Biochemist: The target is a recombinase family protein from Bacillaceae: MKKKMKAVGYVSVIKKYAKSKEHQKVMQGFQLLCDKKGWELVEIYEDKKESSKDPTPEMARMFREVSMNKDSDIEITIHYAFGGYMVNQKKQDTVSNL

The starting antibody Fv, numbered sequentially along each chain, is: VH: QVQLVQSGAEVKKPGASVKVSCKASGYTFTKYGMHWVRQAPGQGLEYMGWINRKGDDTNYAQKFQGRVTMTRDTSISTVYMEVRRLRSDDTAVYYCATYLNTGDVWGQGTLVTVSS VL: DIVMTQSPSSLSASVGDRVTITCRASQNIIYYLHWYQHEPGKAPKLLIYAAKKLEGGVTSRFSGSGSGTDFTLTISTLQPEDFATYYCLQDIRTIYTFGGGTKVDIK

Co-folded model of the target and the binder:
Amino acid sequence: MKKKMKAVGYVSVIKKYAKSKEHQKVMQGFQLLCDKKGWELVEIYEDKKESSKDPTPEMARMFREVSMNKDSDIEITIHYAFGGYMVNQKKQDTVSNL
Amino acid sequence: QVQLVQSGAEVKKPGASVKVSCKASGYTFTKYGMHWVRQAPGQGLEYMGWINRKGDDTNYAQKFQGRVTMTRDTSISTVYMEVRRLRSDDTAVYYCATYLNTGDVWGQGTLVTVSS
Amino acid sequence: DIVMTQSPSSLSASVGDRVTITCRASQNIIYYLHWYQHEPGKAPKLLIYAAKKLEGGVTSRFSGSGSGTDFTLTISTLQPEDFATYYCLQDIRTIYTFGGGTKVDIK
Repeated sequence: MKKKMKAVGYVSVIKKYAKSKEHQKVMQGFQLLCDKKGWELVEIYEDKKESSKDPTPEMARMFREVSMNKDSDIEITIHYAFGGYMVNQKKQDTVSNL
Repeated sequence: QVQLVQSGAEVKKPGASVKVSCKASGYTFTKYGMHWVRQAPGQGLEYMGWINRKGDDTNYAQKFQGRVTMTRDTSISTVYMEVRRLRSDDTAVYYCATYLNTGDVWGQGTLVTVSS
Repeated sequence: DIVMTQSPSSLSASVGDRVTITCRASQNIIYYLHWYQHEPGKAPKLLIYAAKKLEGGVTSRFSGSGSGTDFTLTISTLQPEDFATYYCLQDIRTIYTFGGGTKVDIK
């Protein structure tokens, strides 16, 4: 039985755009990317902010639970920013833009 | 009170081994792995490696591969780090550390002196 | 391995000065960059994680900036208790690496 690598996504969005079609495509894009790569998407950490300077508590939670926790079984983190997905594959020790 | 308490200072001769203990309290020991970091006199911090929460997986920096062994004993909430074939440049303060959801936690450090 | 290059290796500044310390990664580390303070005789202390995020209980005089390969720690108004050595750390790879450190001496 082939074991899928587990992934999480991160995105922040200004709250007034959180229900836009463009943002919905971004959210769907995490799953589409994971399907294409054969990864299991476990969670998308999403910060909904009033302004670009607002705190990002979901990014902080992702770092505490996944990035700074080497015991996490999450192998892939996918960061969406400025029109693209940046992929970190910890066990392959690689970072790529997609 | 979250705490990592390390074993006391040690003096060793070149070629010997040292095993430093790190006892955890105040958190769920089995939820977190343990990192080890050292600092030689007059030098910067140097990452040594990590043991997972179950104790069945380890990662060692290349410099330490083959000389370092990390183990854990869940029954006494303790992690061990052993350095074999000690050299004088292994003289350092050795720290255990973990990152909890509430913040980082470090042991007080253990000075290991290697001298002839 | 990812090499983390800190600059400067040491500096002297007066209380009240603005201090800037830089860290450059040999590869893109996104924002998997953390800053630690290390006072002689104490354990290291996390100040900033994820390049820009202030650790709980850390004074807001500390701030972080940057992404990708170039990162900066800023101390806005240097205080006597800020005498220490500062380290960046990457955790994007399986084996973490520290920068060489920046010793801050207060005049």

Structural biologist: All structures and binding changes here are computed by a model that scores predicted interfaces, and none is measured.

Biochemist: What does light-chain Tyr96→Asp do in CDR-L3?

Structural biologist: It leaves predicted binding about the same, so the starting design remains the parent. Tyrosine packs against the target's Lys70, whereas aspartate forms a salt bridge with it. Hydrogen bonds appear to the target's Arg64 and Ser67, but heavy-chain Asn59 loses its own to Lys70. The gains and losses may simply cancel.

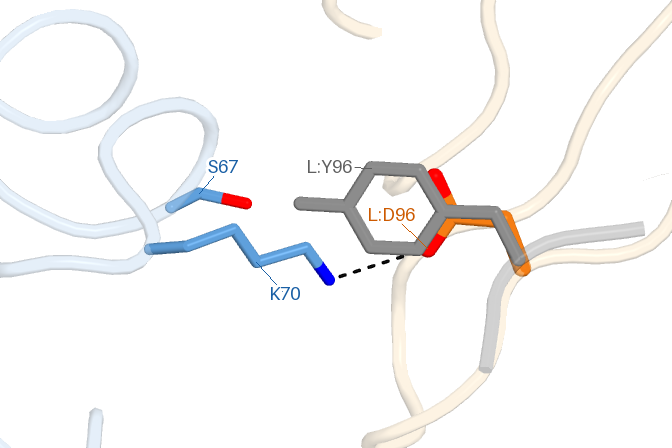
Light-chain Tyr96→Asp is shown with target Ser67 and Lys70, with the old side chain gray, the new one orange and target residues blue. The close-ups each come from a single predicted structure, whose polar contacts are dashed; some don't hold up in repeat predictions, and the text doesn't count them.

Biochemist: How does heavy-chain Asn52→Tyr fare in CDR-H2?

Structural biologist: It is a far poorer predicted binder and is dropped. Asparagine only grazes the target's Asp71, and with tyrosine the model finds no reliable binding arrangement. So faint a contact doesn't explain the loss, though the ring may crowd the loop.

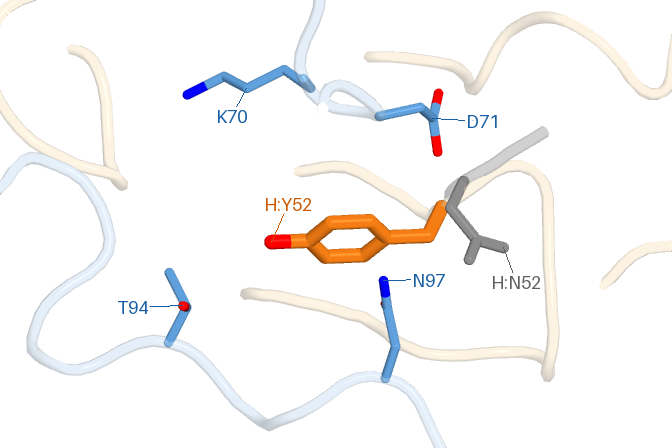
Heavy-chain Asn52→Tyr is shown with target Lys70, Asp71, Thr94 and Asn97.

Biochemist: And heavy-chain Asn52→Val + Tyr99→Phe?

Structural biologist: The pair is far inferior by the score, and the parent stays. Heavy-chain Tyr99, in CDR-H3, hydrogen-bonds to the target's Arg64 and packs against Arg64 and Met68. Phenylalanine lacks the hydroxyl, while valine removes the polar amide at heavy-chain 52. The variant cannot be placed with confidence, and neither edit can be blamed alone.

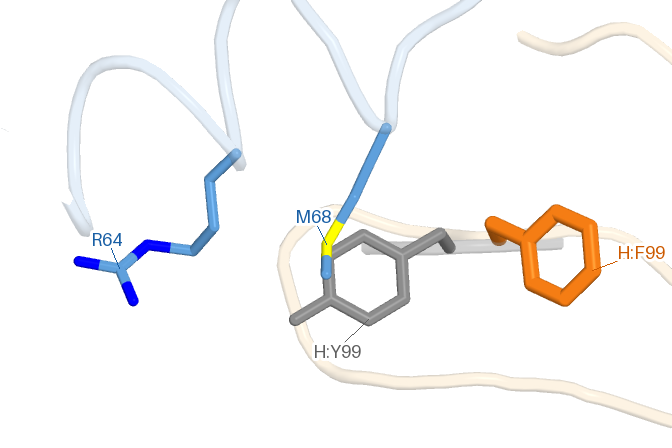
Heavy-chain Tyr99→Phe is shown with target Arg64 and Met68.

Biochemist: What about heavy-chain Arg53→Lys + light-chain Thr94→Ile?

Structural biologist: Together they are predicted to stabilize the complex, and this variant becomes the parent. In CDR-H2, lysine keeps arginine's backbone hydrogen bond and packing with the target's Asp71. In CDR-L3, isoleucine keeps the backbone bond to the target's Lys70, gives up threonine's bonds to Asp93 and Lys90, and packs against Lys90 and Lys91. Lysine's long hydrocarbon stem can suit a nonpolar neighbour, but this variant doesn't separate the two edits.

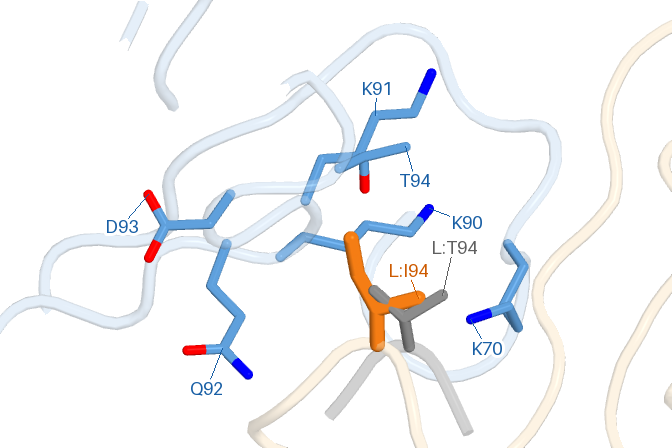
Light-chain Thr94→Ile is shown with target Lys70, Lys90, Lys91 and Asp93.

Biochemist: What happens with heavy-chain Asn52→Ile + light-chain Tyr31→Trp?

Structural biologist: The modelled interface deteriorates sharply, so neither edit is kept. Light-chain Tyr31, in CDR-L1, rests against the target's Met59, Phe63 and His79, where tryptophan could be too bulky. There is no trustworthy structure to check that against. Heavy-chain Asn52 is also replaced in two other variants that fare as badly, so it may be the common cause.

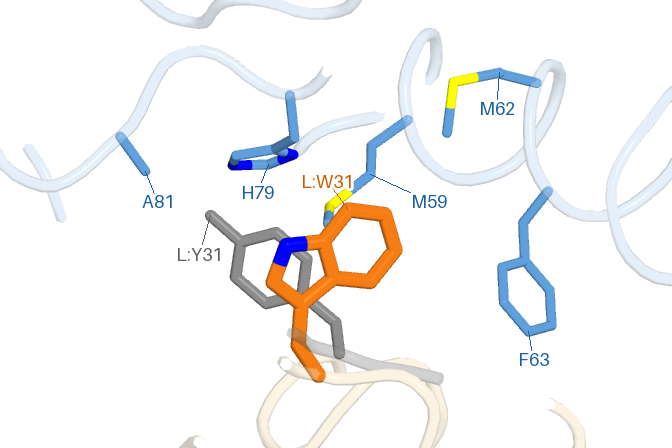
Light-chain Tyr31→Trp is shown with target Met59, Phe63 and His79.

Biochemist: What comes of light-chain Tyr32→Phe, also in CDR-L1?

Structural biologist: It is predicted to destabilize the complex greatly and is discarded. Tyrosine packs against the target's Phe63, Ser67 and His79, and hydrogen-bonds to the latter two. Removing just the hydroxyl leaves the model unsure how the proteins meet. I infer that this site needs a polar tip as well as a ring.

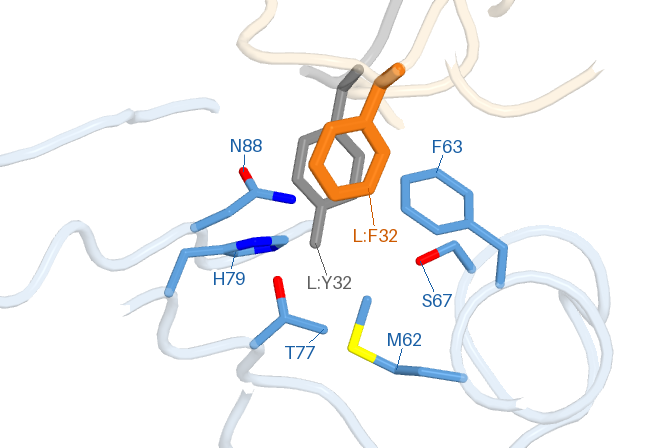
Light-chain Tyr32→Phe is shown with target Phe63, Ser67 and His79.

Biochemist: And light-chain Tyr49→Arg, in the framework?

Structural biologist: By the score it is far inferior, so the parent is unchanged. Tyrosine lies against Ala60, Phe63 and Met68, a nonpolar, helical patch of the target. Arginine yields no dependable model of the complex, plausibly because it puts a flexible, charged chain where a flat ring fits.

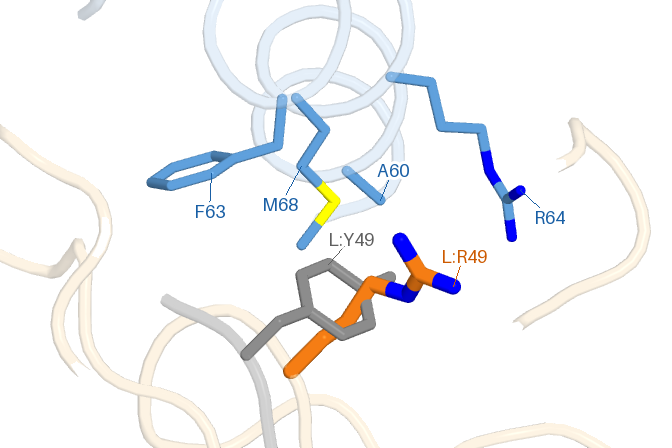
Light-chain Tyr49→Arg is shown with target Ala60, Phe63, Arg64 and Met68.

Biochemist: What does heavy-chain Gly33→Ala do in CDR-H1?

Structural biologist: It makes a much poorer predicted binder and is set aside. Glycine's backbone hydrogen-bonds to the target's Asp71, while the alanine variant has no convincing placement. Even a methyl group may obstruct that close approach, or disturb a backbone shape that glycine allows.

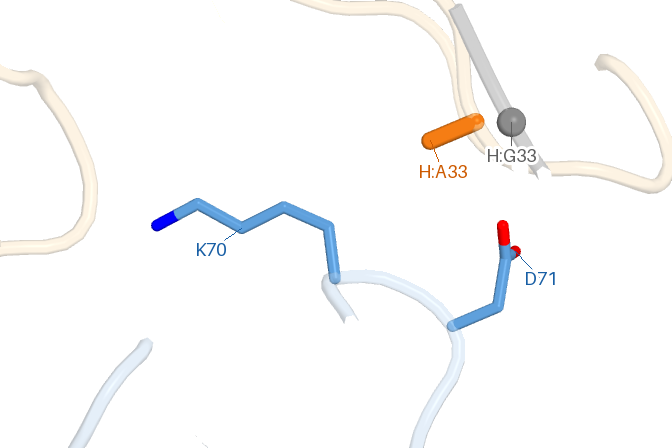
Heavy-chain Gly33→Ala is shown with target Lys70 and Asp71.

Biochemist: How about light-chain Lys53→Ile in CDR-L2?

Structural biologist: The modelled interface improves greatly, making this the new parent. Lysine hydrogen-bonds to the target's Thr56 and packs against Met59 and Ala60. Isoleucine loses the hydrogen bonding but keeps the packing. A branched hydrophobic side chain probably suits those nonpolar helix residues better, and it avoids the cost of drawing a charge away from water.

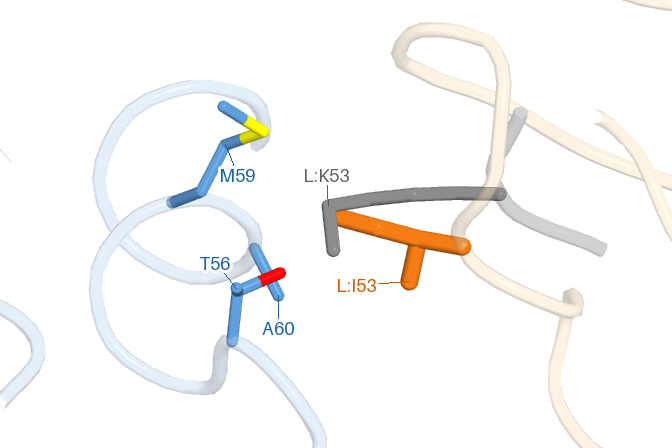
Light-chain Lys53→Ile is shown with target Thr56, Met59 and Ala60.

Biochemist: What is the effect of heavy-chain Tyr99→Arg?

Structural biologist: This variant is a better predicted binder and takes over as the parent. Tyrosine here packs only against the target's Met68, and arginine does the same. The gains lie elsewhere: heavy-chain Asp104 forms a salt bridge with the target's Arg64, heavy-chain Asn59 packs against Lys70, and light-chain Tyr32 gains a hydrogen bond to Ser67. The benefit may therefore be indirect, through the way CDR-H3 settles.

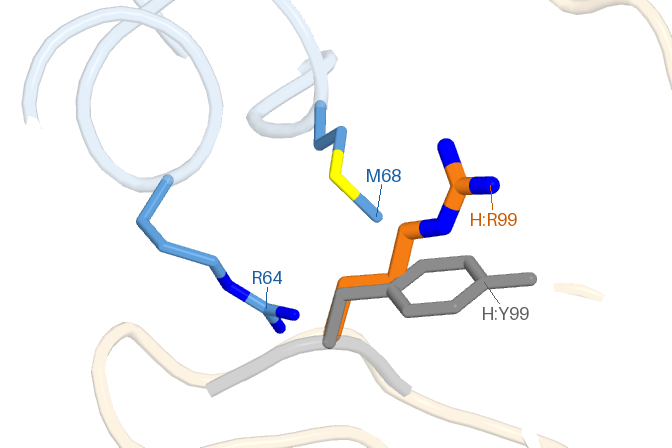
Heavy-chain Tyr99→Arg is shown with target Arg64 and Met68.

Biochemist: And heavy-chain Lys53→Arg, restoring the original residue?

Structural biologist: It is about level by the score, so lysine stays. Both residues pack against the target's Asp71 and bond to it through the backbone. Elsewhere, light-chain Tyr31 loses a hydrogen bond to the target's His79, while light-chain Lys52 escapes an unfavorable closeness to the target's Lys49. This hints that the earlier paired gain owes more to light-chain Thr94→Ile, though the parent has changed since.

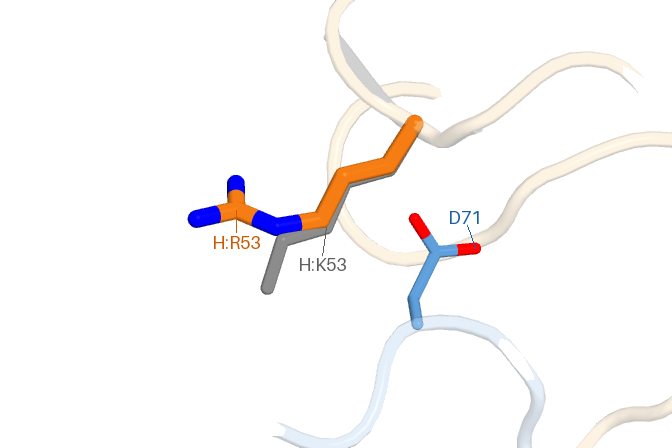
Heavy-chain Lys53→Arg is shown with target Asp71.

Biochemist: What about heavy-chain Asn101→Thr + light-chain Asp91→Asn, in the two CDR3 loops?

Structural biologist: The modelled interface holds steady overall, and the pair is not adopted. Both original residues only brush the target. Threonine now packs against the target's Arg64, and the new asparagine hydrogen-bonds to the backbone of its Ser67. However, Arg64 loses its backbone bond from heavy-chain Leu100 and its salt bridge with heavy-chain Asp104, which may offset those gains.

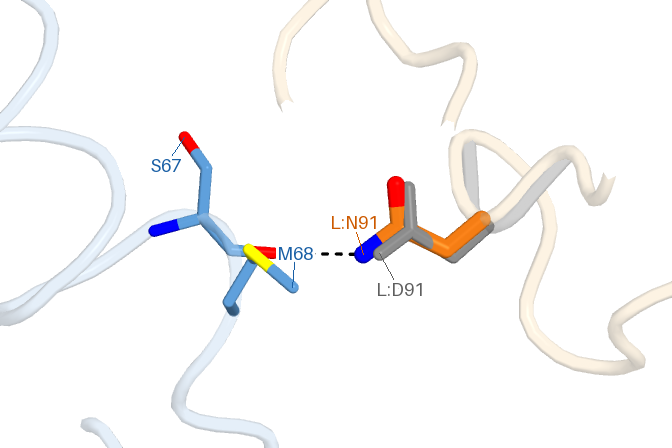
Light-chain Asp91→Asn is shown with target Ser67 and Met68.

Biochemist: How does light-chain Asn28→Ser do in CDR-L1?

Structural biologist: It is neither a better nor a poorer predicted binder, and the parent stands. Asparagine skims the target's Phe82 and Met86, while serine makes no lasting contact. Light-chain Tyr31 and Tyr32 shed some interactions too, but this position seems peripheral.

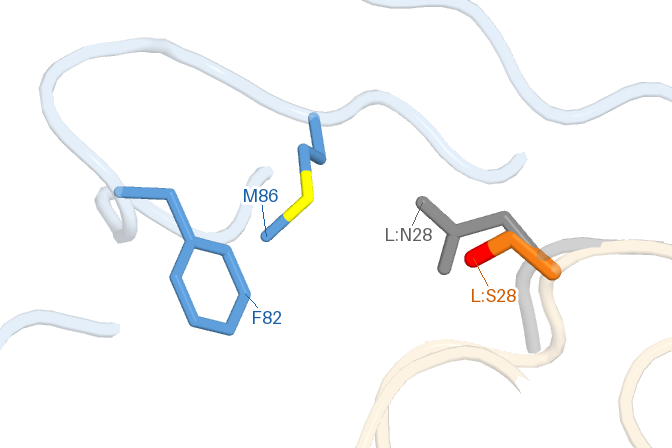
Light-chain Asn28→Ser is shown with target Phe82 and Met86.

Biochemist: And heavy-chain Gly103→Glu in CDR-H3?

Structural biologist: The predicted stability of the complex hardly moves, so glycine is retained. Either residue sits at the fringe of the target's Arg64. Glutamate forms no salt bridge with it, suggesting that an opposite charge nearby does little without the geometry to pair.

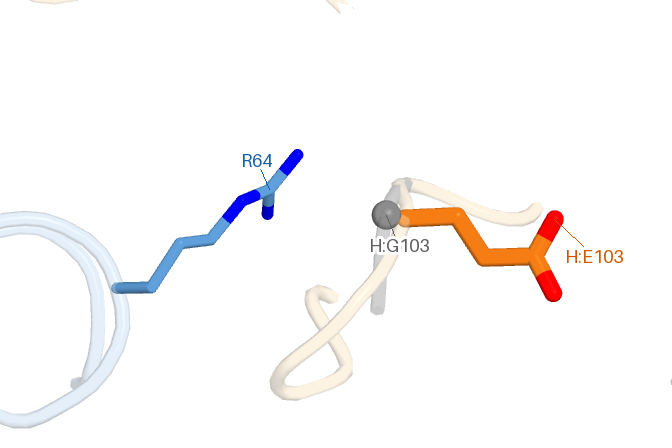
Heavy-chain Gly103→Glu is shown with target Arg64.

Biochemist: What does light-chain Ile94→Ser do?

Structural biologist: It roughly ties with the parent by the score and is not carried forward. Both residues make backbone hydrogen bonds to the target's Lys70 and Asp93, and serine replaces isoleucine's packing on Asp93 with a hydrogen bond. Light-chain Tyr32 gains a bond to the target's Asn88, while light-chain Tyr31 loses contacts with Phe63 and His79. Since a small polar residue does as well, hydrophobicity alone is a doubtful explanation for the earlier paired gain.

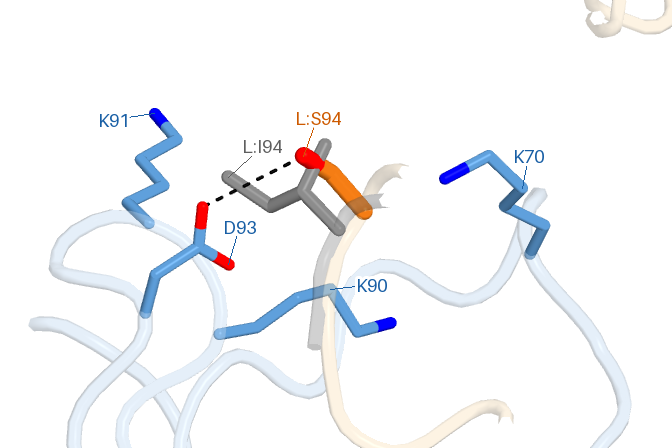
Light-chain Ile94→Ser is shown with target Lys70, Lys90, Lys91 and Asp93.

Biochemist: And heavy-chain Gly33→Tyr?

Structural biologist: It is predicted to destabilize the complex severely and is rejected. Tyrosine packs against the target's Lys70, but glycine's backbone bond to Asp71 disappears. Heavy-chain Lys53 swaps its backbone bond to Asp71 for a salt bridge, heavy-chain Trp50 loses its packing there, and heavy-chain Asn59 loses its hydrogen bond to Lys70. Taken with the alanine result, this suggests the target loop leaves no room for a side chain.

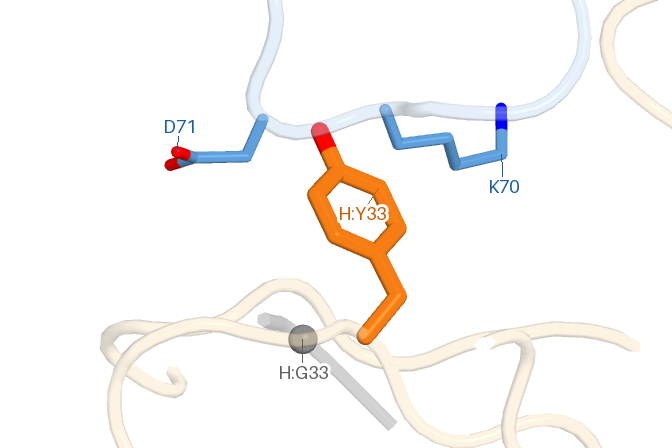
Heavy-chain Gly33→Tyr is shown with target Lys70 and Asp71.

Biochemist: Which design comes out best overall?

Structural biologist: The one carrying heavy-chain Arg53→Lys + Tyr99→Arg and light-chain Lys53→Ile + Thr94→Ile. It is a far better predicted binder than the start, with a confidently modelled interface.

Its sequence is: VH: QVQLVQSGAEVKKPGASVKVSCKASGYTFTKYGMHWVRQAPGQGLEYMGWINKKGDDTNYAQKFQGRVTMTRDTSISTVYMEVRRLRSDDTAVYYCATRLNTGDVWGQGTLVTVSS VL: DIVMTQSPSSLSASVGDRVTITCRASQNIIYYLHWYQHEPGKAPKLLIYAAKILEGGVTSRFSGSGSGTDFTLTISTLQPEDFATYYCLQDIRIIYTFGGGTKVDIK

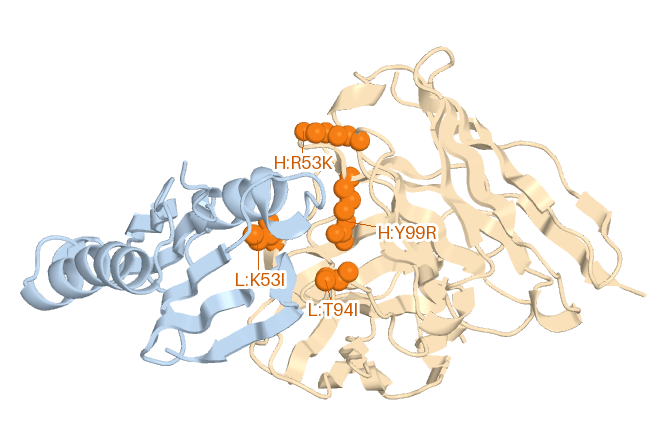
The whole final complex is shown with the target pale blue, the binder pale orange and side chains that differ from the start as orange spheres.

Biochemist: So what does this target want from a binder?

Structural biologist: The predictions favor nonpolar and aromatic cover for the target's Met59, Ala60, Phe63 and Met68, supplied by light-chain Ile53, Tyr49 and Tyr31. They also favor tyrosine at light-chain 32, where it can hydrogen-bond to the target's Ser67 and His79. The target's Arg64 pairs with acidic light-chain Glu55 and heavy-chain Asp104, and arginine is preferred to tyrosine at heavy-chain 99.

At the target's Lys70 and Asp71, the predictions favor a close backbone approach, with glycine at heavy-chain 33, asparagine at heavy-chain 52 and packing from heavy-chain Trp50. There is latitude for lysine or arginine at heavy-chain 53, isoleucine or serine at light-chain 94, and tyrosine or aspartate at light-chain 96.

They disfavor adding a side chain at heavy-chain 33, putting a bulky or hydrophobic residue at heavy-chain 52, removing the hydroxyl of light-chain Tyr32, and placing a positive charge against the nonpolar patch at light-chain 49 or 53.